The binder covers a surface of helices, strands and loops, rich in aromatic and charged side chains, on a CDI immunity protein domain-containing protein from Gammaproteobacteria. Every structure here is computed, and every gain, loss or lack of change is an estimate rather than a measurement.

Target sequence: MRDEFNELGEPKNPEWVIKHCIYRIRTSRYFLAHVEHLIKEGEASGELDWSIHKWDESVGEDYEVEPYEGFMAYVGPGEHGFGFGDDKEFEAYCSETELNDYLLEAMEWYCKKNPEQVDEVEKLKLMLSPLSH

Starting design, an 80-residue minibinder: QEYSPDIDKDKLGPNGAVLFSDDDPDKVFYGRLDPEKRIVYIQDEDGKKYMAEVEDPNNVYQLTAKDEDGKEMSFMVFRP

Predicted structure:
């Protein structure tokens, strides 16, 4: 059995935080826009207090974090689960390569659910992996 | 064991949720919390049902639930 939290309620695997944000993107009616913005601008965020950020000075100031490589995923208080009284917030980090793998998986899923959008998704995939030519 | 109602994914309501599981990552699951009974009812896209008892109905962001055969699955819980 996969146990994503320790006995103190903290995530045992930081991947949980990243997956939460990817799932928010997957279920958003703005999926293509989120993916495109994340690729082009290094940022995706939305309602219910989730975000993924590449580091810049604004991110460092807003989240009070030191410079990091890759991306930071964030999930704010009370917006995960049925969560009516949970004040916990979570952050985790992943490499650019790890994020790209999650995005490719999400885009594959999106194509299964929206086969008419395959051409648009293929354009985004090309933006994500320019060195794979 | 409690009645396990059908969950209408288009009318989840204020006690509803969307769920994922690493054990079946391509599926989307739907849930409903009964805070008085402290039970979460879960149903997958194909109608398969799961149930979990919860200790704190105000703080359910992950859980382990059992299907009708007693087989366990772990879920991440999302507000829809």
């Amino acid at each position: 059995m996969r146990d994503e939290f320790n006995e103190l309620g903290e995530p045992k695997n930081p991947e949980w935080v990243i997956k939460h944000c990817i799932y928010r993107i997957r279920t958003s009616r703005y999926f293509l826009a989120h993916v495109e913005h994340l690729i082009k601008e290094g940022e995706a965020s939305g309602e219910l207090d989730w975000s993924i950020h590449k580091w810049d000075e604004s991110v460092g100031e807003d989240y009070e974090v030191e410079p990091y490589e890759g991306f930071m995923a964030y999930v704010g208080p009370g917006e995960h689960g049925f969560g009516f009284g949970d004040d916990k917030e979570f952050e985790a980090y992943c490499s650019e390569t790890e994020l790209n793998d999650y995005l490719l998986e999400a885009m594959e899923w999106y194509c299964k659910k929206n086969p008419e959008q395959v051409d648009e998704v293929e354009k985004l995939k090309l933006m994500l992996s320019p060195l794979s030519h | 064991q409690e009645y396990s109602p059908d969950i209408d994914k288009d009318k989840l309501g204020p006690n509803g949720a969307v769920l994922f599981s690493d054990d079946d990552p391509d599926k989307v699951f739907y849930g409903r919390l009964d805070p008085e009974k402290r039970i979460v009812y879960i149903q997958d896209e194909d109608g398969k049902k799961y149930m979990a008892e919860v200790e704190d109905p105000n703080n359910v962001y992950q859980l382990t639930a059992k299907d009708e055969d007693g087989k366990e699955m772990s879920f991440m819980v999302f507000r829809p």

The starting design has no reliably modelled position on the target. Each variant is made from the best design so far, the incumbent, and compared with it. Mutations always refer to the binder.

Problem: What does p.Val60Phe + p.Met76Asn + p.Arg79Met do, changing loop positions 60 and 79 and a residue of strand 6?

Solution: The modelled interaction gets weaker, and the starting design stays. Neither version settles on the target, so contacts cannot explain the loss or assign it to one mutation.

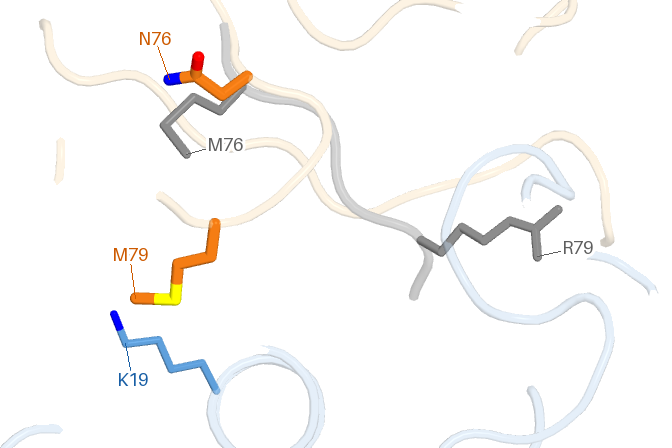
The sites of p.Arg79Met and p.Met76Asn near target Lys19, with the old binder laid onto the new pose; old side chains are gray, new ones orange and target residues blue. Dashes in these pictures mark polar contacts in a single prediction; the description keeps to bonds found in a majority of the models.

Problem: How does p.Phe20Tyr + p.Asp26Ser + p.Gly31Leu fare, in strand 1, a loop and strand 2 respectively?

Solution: It is a predicted loss and is dropped. The variant adds a hydroxyl, removes a charge and puts bulk where there was none, but with its placement still uncertain, no single cause emerges.

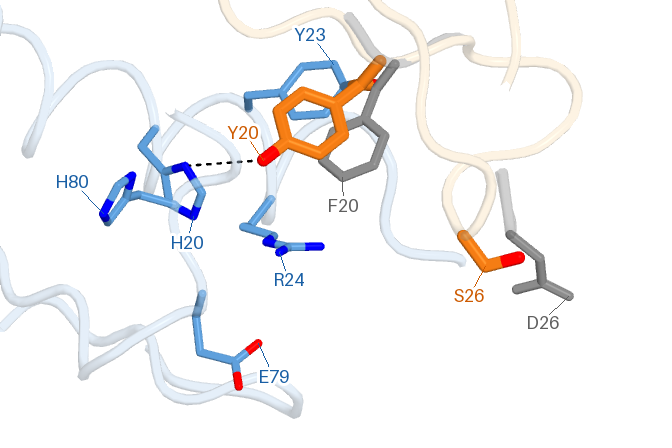
The sites of p.Phe20Tyr and p.Asp26Ser with target His20, Tyr23, Arg24, Glu79 and His80, the old binder laid onto the new pose.

Problem: What follows from p.Arg79Lys, which exchanges one basic loop residue for another?

Solution: Predicted affinity is about the same, and the incumbent stands. The side chain remains long and positive, and the binder still lacks a dependable docking position.

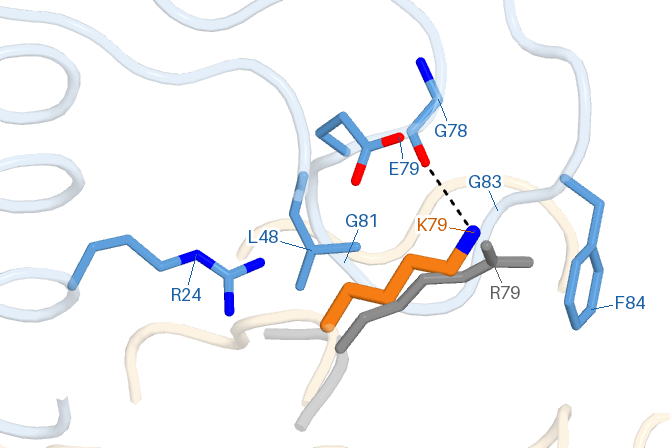
Close-up of p.Arg79Lys with target residues including Arg24, Leu48 and Glu79.

Problem: What is the effect of p.Leu19Tyr in strand 1?

Solution: This mutation is expected to hurt and is not kept. A broad, hydroxyl-bearing ring replaces an aliphatic side chain, but there are no trustworthy contacts to say why that matters.

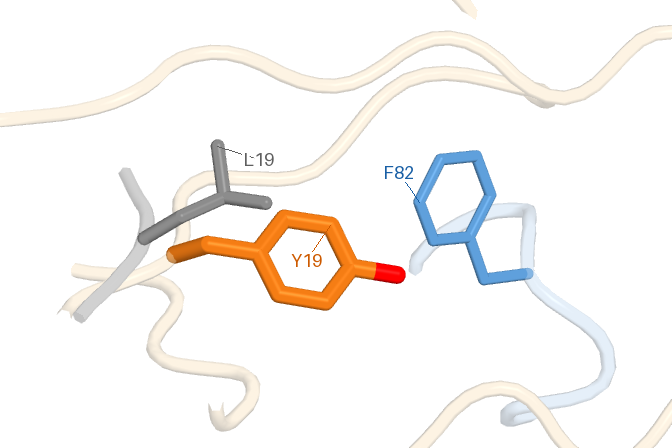
Close-up of p.Leu19Tyr with target Phe82.

Problem: What happens when p.Arg79Glu reverses the charge at this loop position?

Solution: The modelled interaction gets stronger, and the variant becomes the incumbent. The binder now has a credible pose, in which its Glu79 forms a salt bridge with target Arg24 and rests against target Leu48. Arginine and lysine would both bring like charge toward Arg24, which may be why glutamate does better.

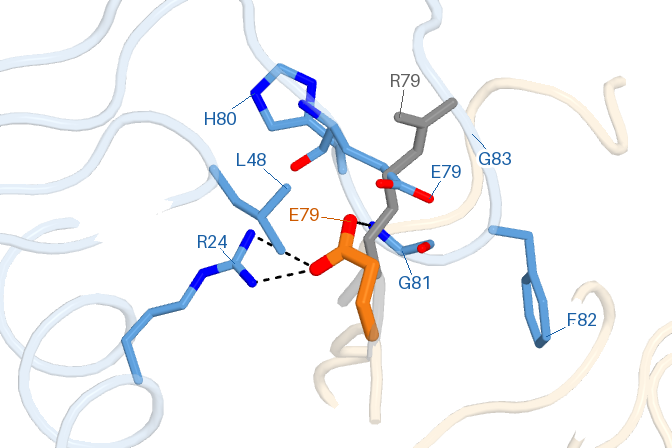
Close-up of p.Arg79Glu with target residues including Arg24, Leu48 and His80.

Problem: How does the design respond to p.Asn58Pro, in another loop?

Solution: The result is a large predicted gain, and Pro58 is carried forward alongside Glu79. Asn58 only grazed target Gly83, Phe84 and Gly85, whereas proline lies against Phe84. Binder Gly16 gains a backbone-to-backbone hydrogen bond with target Phe82, and binder Ala17 and Leu33 meet target Gly81 and Phe84 respectively, although binder Val60 leaves Phe82. Proline offers a nonpolar face to an aromatic ring and restricts the backbone, so it may seat this whole region better.

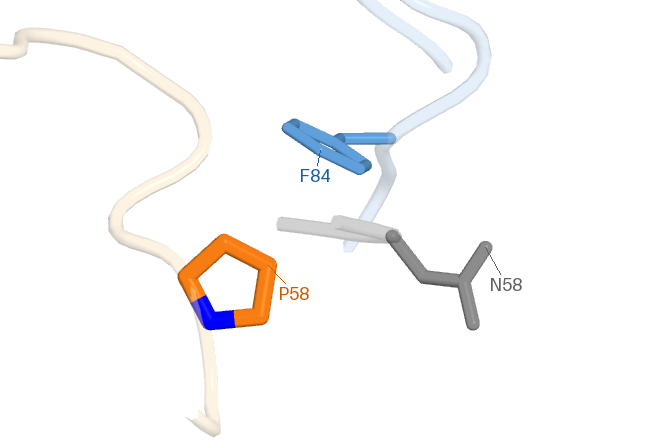
The site of p.Asn58Pro with target Phe84, the old binder laid onto the new pose.

Problem: What comes of p.Gln62Leu, which makes a loop residue nonpolar?

Solution: It is expected to reduce affinity sharply, so Gln62 stays. Leucine keeps glutamine's contacts with target Glu4 and Phe5 and adds Trp16. Binder Tyr61 gains a hydrogen bond to target His80 and binder Met76 reaches target His20, while binder Ala17 loses target Gly81. These mostly added contacts do not explain the loss, though a polar amide may be a better neighbor for charged Glu4.

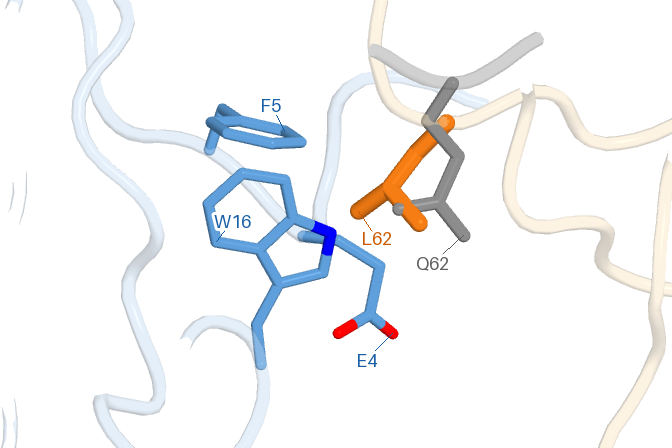
Close-up of p.Gln62Leu with target Glu4, Phe5 and Trp16.

Problem: What does p.Phe78Ile do in strand 6?

Solution: The modelled interaction is essentially unchanged, and the incumbent keeps Phe78. Its ring lies along the target's helical residues His20, Tyr23, Arg24 and Thr27. The smaller isoleucine retains all but Thr27, and binder Met76 picks up His20. The site appears to accept a nonpolar side chain without requiring a ring.

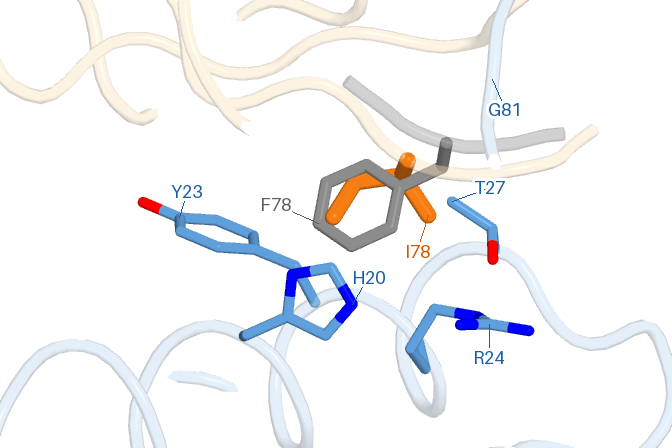
Close-up of p.Phe78Ile with target His20, Tyr23, Arg24, Thr27 and Gly81.

Problem: And what about p.Phe78Tyr at the same position?

Solution: The modelled interaction gets much weaker, and the variant is discarded. Tyrosine keeps target His20 and Tyr23 but loses Arg24 and Thr27. Binder Val54 also leaves target Phe84, while binder Gln62 gains a hydrogen bond to the backbone of target Glu4. Since isoleucine gave up Thr27 harmlessly, the likelier trouble is a hydroxyl that fits poorly and draws the ring away from Arg24.

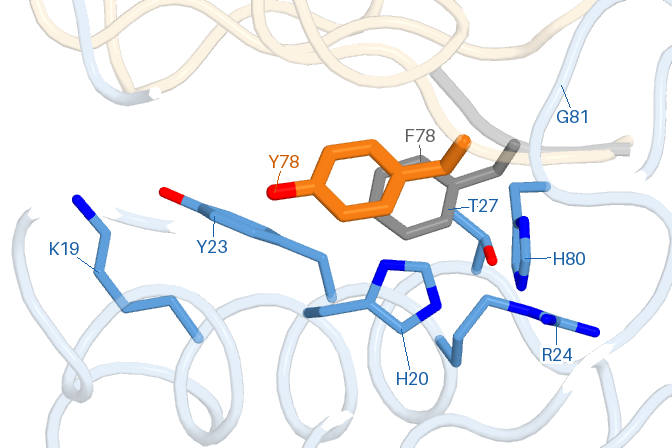
Close-up of p.Phe78Tyr with target residues including His20, Tyr23, Arg24 and Thr27.

Problem: How does p.Ala17Gln, a longer side chain in strand 1, affect the design?

Solution: It brings a large predicted loss, and Ala17 remains. Alanine fits against target Gly81 and Phe82, while glutamine touches only Phe82. The backbone hydrogen bond from binder Gly16 to Phe82 disappears, as do the contacts of binder Leu33 with target Phe84 and binder Val60 with target Asp86. A small side chain probably lets the two backbones approach closely.

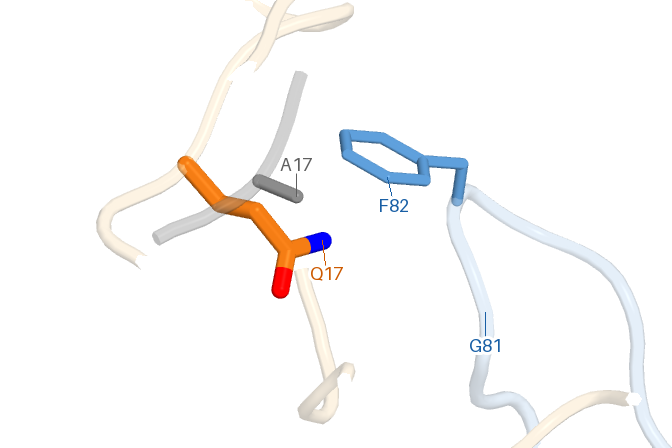
Close-up of p.Ala17Gln with target Gly81 and Phe82.

Problem: What results from p.Leu19Arg, further along strand 1?

Solution: The mutation is expected to hurt badly and is set aside. In the incumbent, Leu19 sits against target Phe82; with arginine, the binder can no longer be placed reliably. Given the earlier loss with tyrosine, the position seems to prefer a moderately sized, wholly nonpolar side chain.

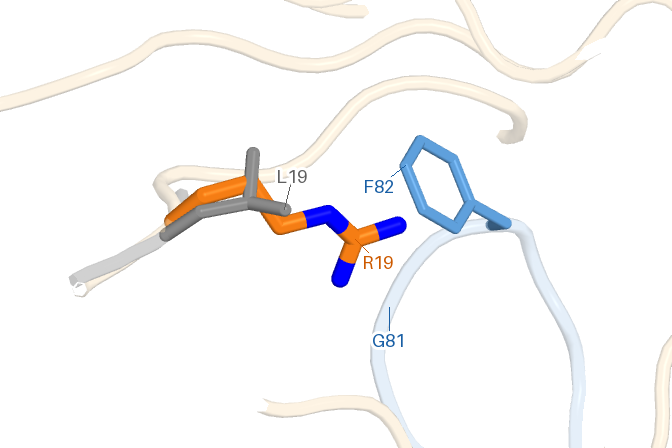
The site of p.Leu19Arg with target Gly81 and Phe82, the variant laid onto the incumbent's pose.

Problem: How does p.Asp22Gly + p.Arg32Ile + p.Glu79Val fare, removing charges from two loops and strand 2?

Solution: The modelled interaction becomes far weaker, so the incumbent holds. Binder Asp22 had a salt bridge with target Lys19 and a hydrogen bond to target Tyr23, neither of which a glycine side chain could supply. Binder Arg32 just brushed target Phe82, and binder Glu79 now lay against target Leu48 and His80. The variant has no settled pose, and the mutations' effects cannot be separated.

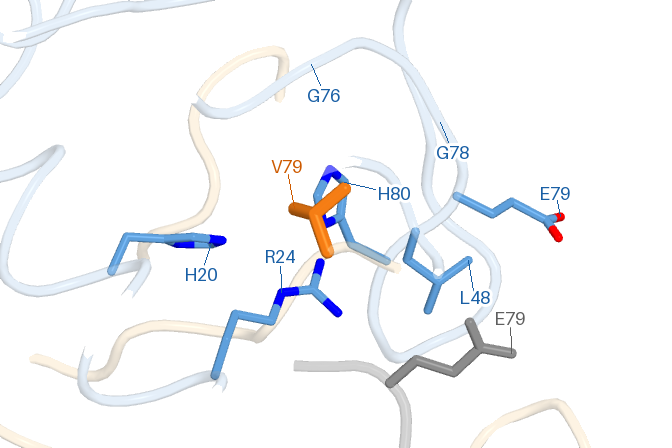
The site of p.Glu79Val with target residues including Arg24, Leu48 and His80, the variant laid onto the incumbent's pose.

Problem: What does p.Pro14Val + p.Ala17Thr + p.Met76Val do, placing beta-branched residues in a loop, strand 1 and strand 6?

Solution: It is expected to reduce affinity greatly and is not adopted. Binder Pro14 had a backbone-to-backbone hydrogen bond with target Gly83, Ala17 fitted against target Gly81 and Phe82, and Met76 stretched across target Trp16, Lys19 and Tyr23. Docking is now uncertain. Threonine may crowd position 17, and valine lacks methionine's reach, but no mutation is isolated here.

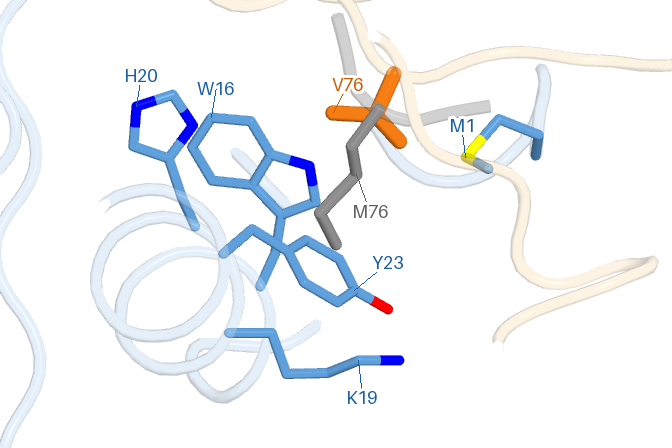
Close-up of p.Met76Val with target Met1, Trp16, Lys19, His20 and Tyr23.

Problem: What is the effect of p.Pro58Met in its loop?

Solution: A large predicted loss follows, and proline stays. Pro58 rested on target Phe84, whereas the methionine variant finds no convincing pose. Methionine is nonpolar too, so the comparison with it and with asparagine suggests that proline's compact shape or backbone restraint is what counts.

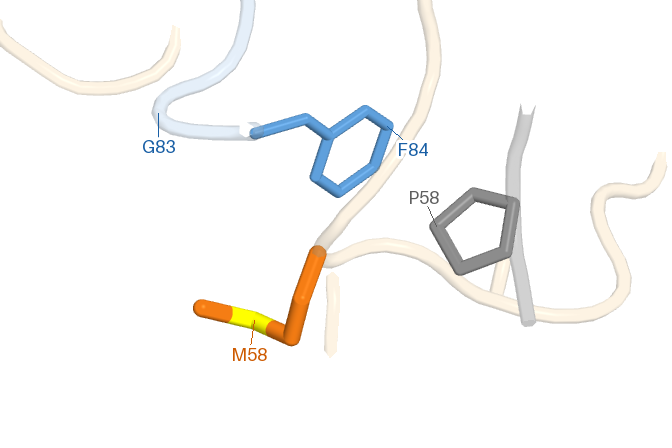
The site of p.Pro58Met with target Gly83 and Phe84, the variant laid onto the incumbent's pose.

Problem: What happens with p.Gly31Phe in strand 2?

Solution: The modelled interaction gets much weaker, and Gly31 is retained. Glycine only skimmed target Phe82, but adding a ring leaves the binder without a dependable placement. There may be no room for it, in the interface or within the binder's own fold. The earlier variant containing Leu31 is consistent with that reading, though it carried other mutations.

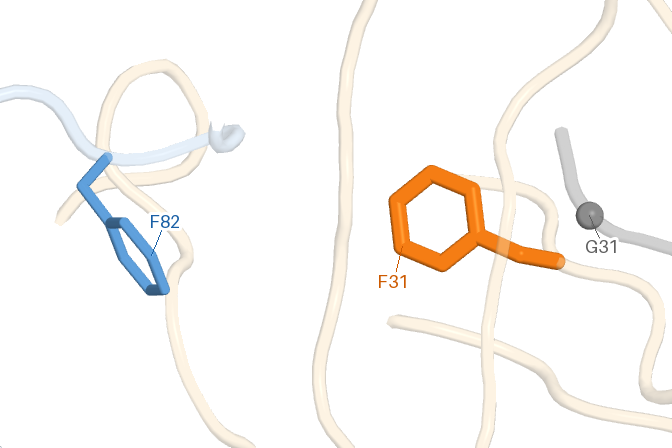
Close-up of p.Gly31Phe with target Phe82.

Problem: What follows from p.Phe20Met + p.Pro25Ile + p.Glu79Asp, in strand 1 and two loops?

Solution: The combination is expected to hurt severely and is dropped. Binder Phe20 had nestled among target Tyr23, Arg26, Thr27 and Trp109, the backbone of Pro25 hydrogen-bonded to target Arg26, and binder Glu79 touched target Leu48 and His80. No reliable pose survives. Losing the ring, loosening the loop or shortening the acid could each contribute.

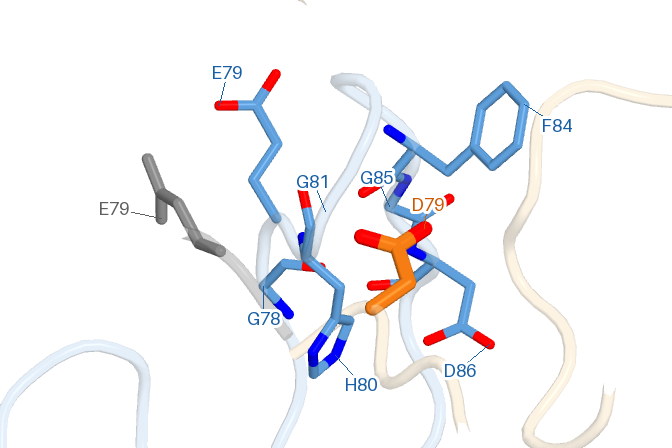
The site of p.Glu79Asp with target residues including Glu79, His80 and Phe84, the variant laid onto the incumbent's pose.

Problem: What does p.Asn59His + p.Leu63Ile + p.Val77Pro do, in a loop, strand 5 and strand 6 respectively?

Solution: It is expected to enhance affinity, and the variant becomes the incumbent. His59 lies against target Phe5, which asparagine scarcely reached. Ile63 keeps leucine's contact with target Phe82, and Pro77 keeps valine's while giving up target Gly81. Binder Pro57 gains contact with target Phe84 as binder Val54 loses it. Better ring packing at Phe5 or a stiffer backbone might help, but the credit belongs to the set.

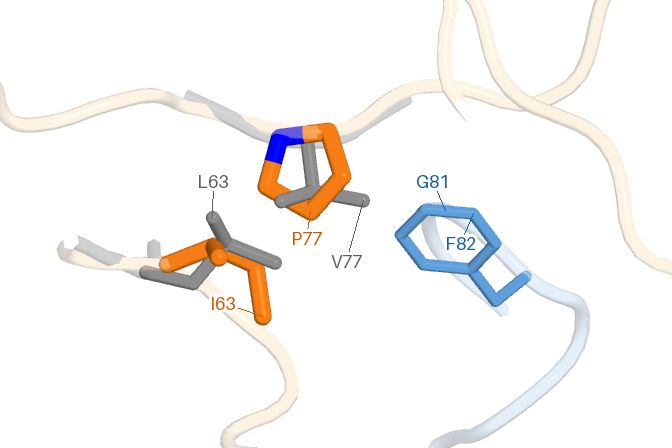
Close-up of p.Val77Pro and p.Leu63Ile with target Gly81 and Phe82.

The best design overall carries p.Asn58Pro + p.Asn59His + p.Leu63Ile + p.Val77Pro + p.Arg79Glu. It shows a large predicted gain over the start, and its interface is modelled with confidence.

Final design: QEYSPDIDKDKLGPNGAVLFSDDDPDKVFYGRLDPEKRIVYIQDEDGKKYMAEVEDPPHVYQITAKDEDGKEMSFMPFEP

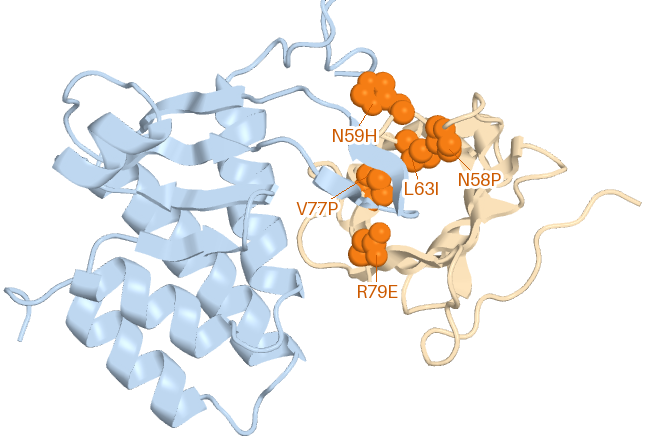
The final complex, with the target pale blue, the binder pale orange and side chains that differ from the start as orange spheres.

The predictions favor close, nonpolar packing around target Phe82 and Phe84. Binder Ala17, Leu33, Val40, Ile63 and Pro77 surround Phe82, while Leu33, Pro57, Pro58 and Val60 meet Phe84. Proline is the preferred residue tried at 58, and positions 17 and 31 are best left small.

On the target's helices, the predictions favor hydrophobic cover. Binder Met76 spans Trp16, His20 and Tyr23, and binder Phe20 meets Tyr23, Arg26, Thr27 and Trp109. Position 78, beside target His20, Tyr23 and Arg24, takes phenylalanine or isoleucine. Around target Phe5 lie binder His59, Tyr61 and Gln62, with Tyr61 also hydrogen-bonding to target Asp86 and Gln62 to the backbone of target Arg2.

Acidic binder residues complement the target's lysines: Asp22 pairs with Lys19, Asp26 with Lys112 and Glu45 with Lys113, though none was tested alone. Glutamate is favored over a basic residue at binder position 79, even though its salt bridge to target Arg24 does not persist in the final model.

The predictions argue against glutamine at binder position 17, tyrosine or arginine at 19, phenylalanine at 31, methionine at 58, leucine at 62 and tyrosine at 78. As Leu62 shows, added contacts alone do not ensure a stronger modelled interaction.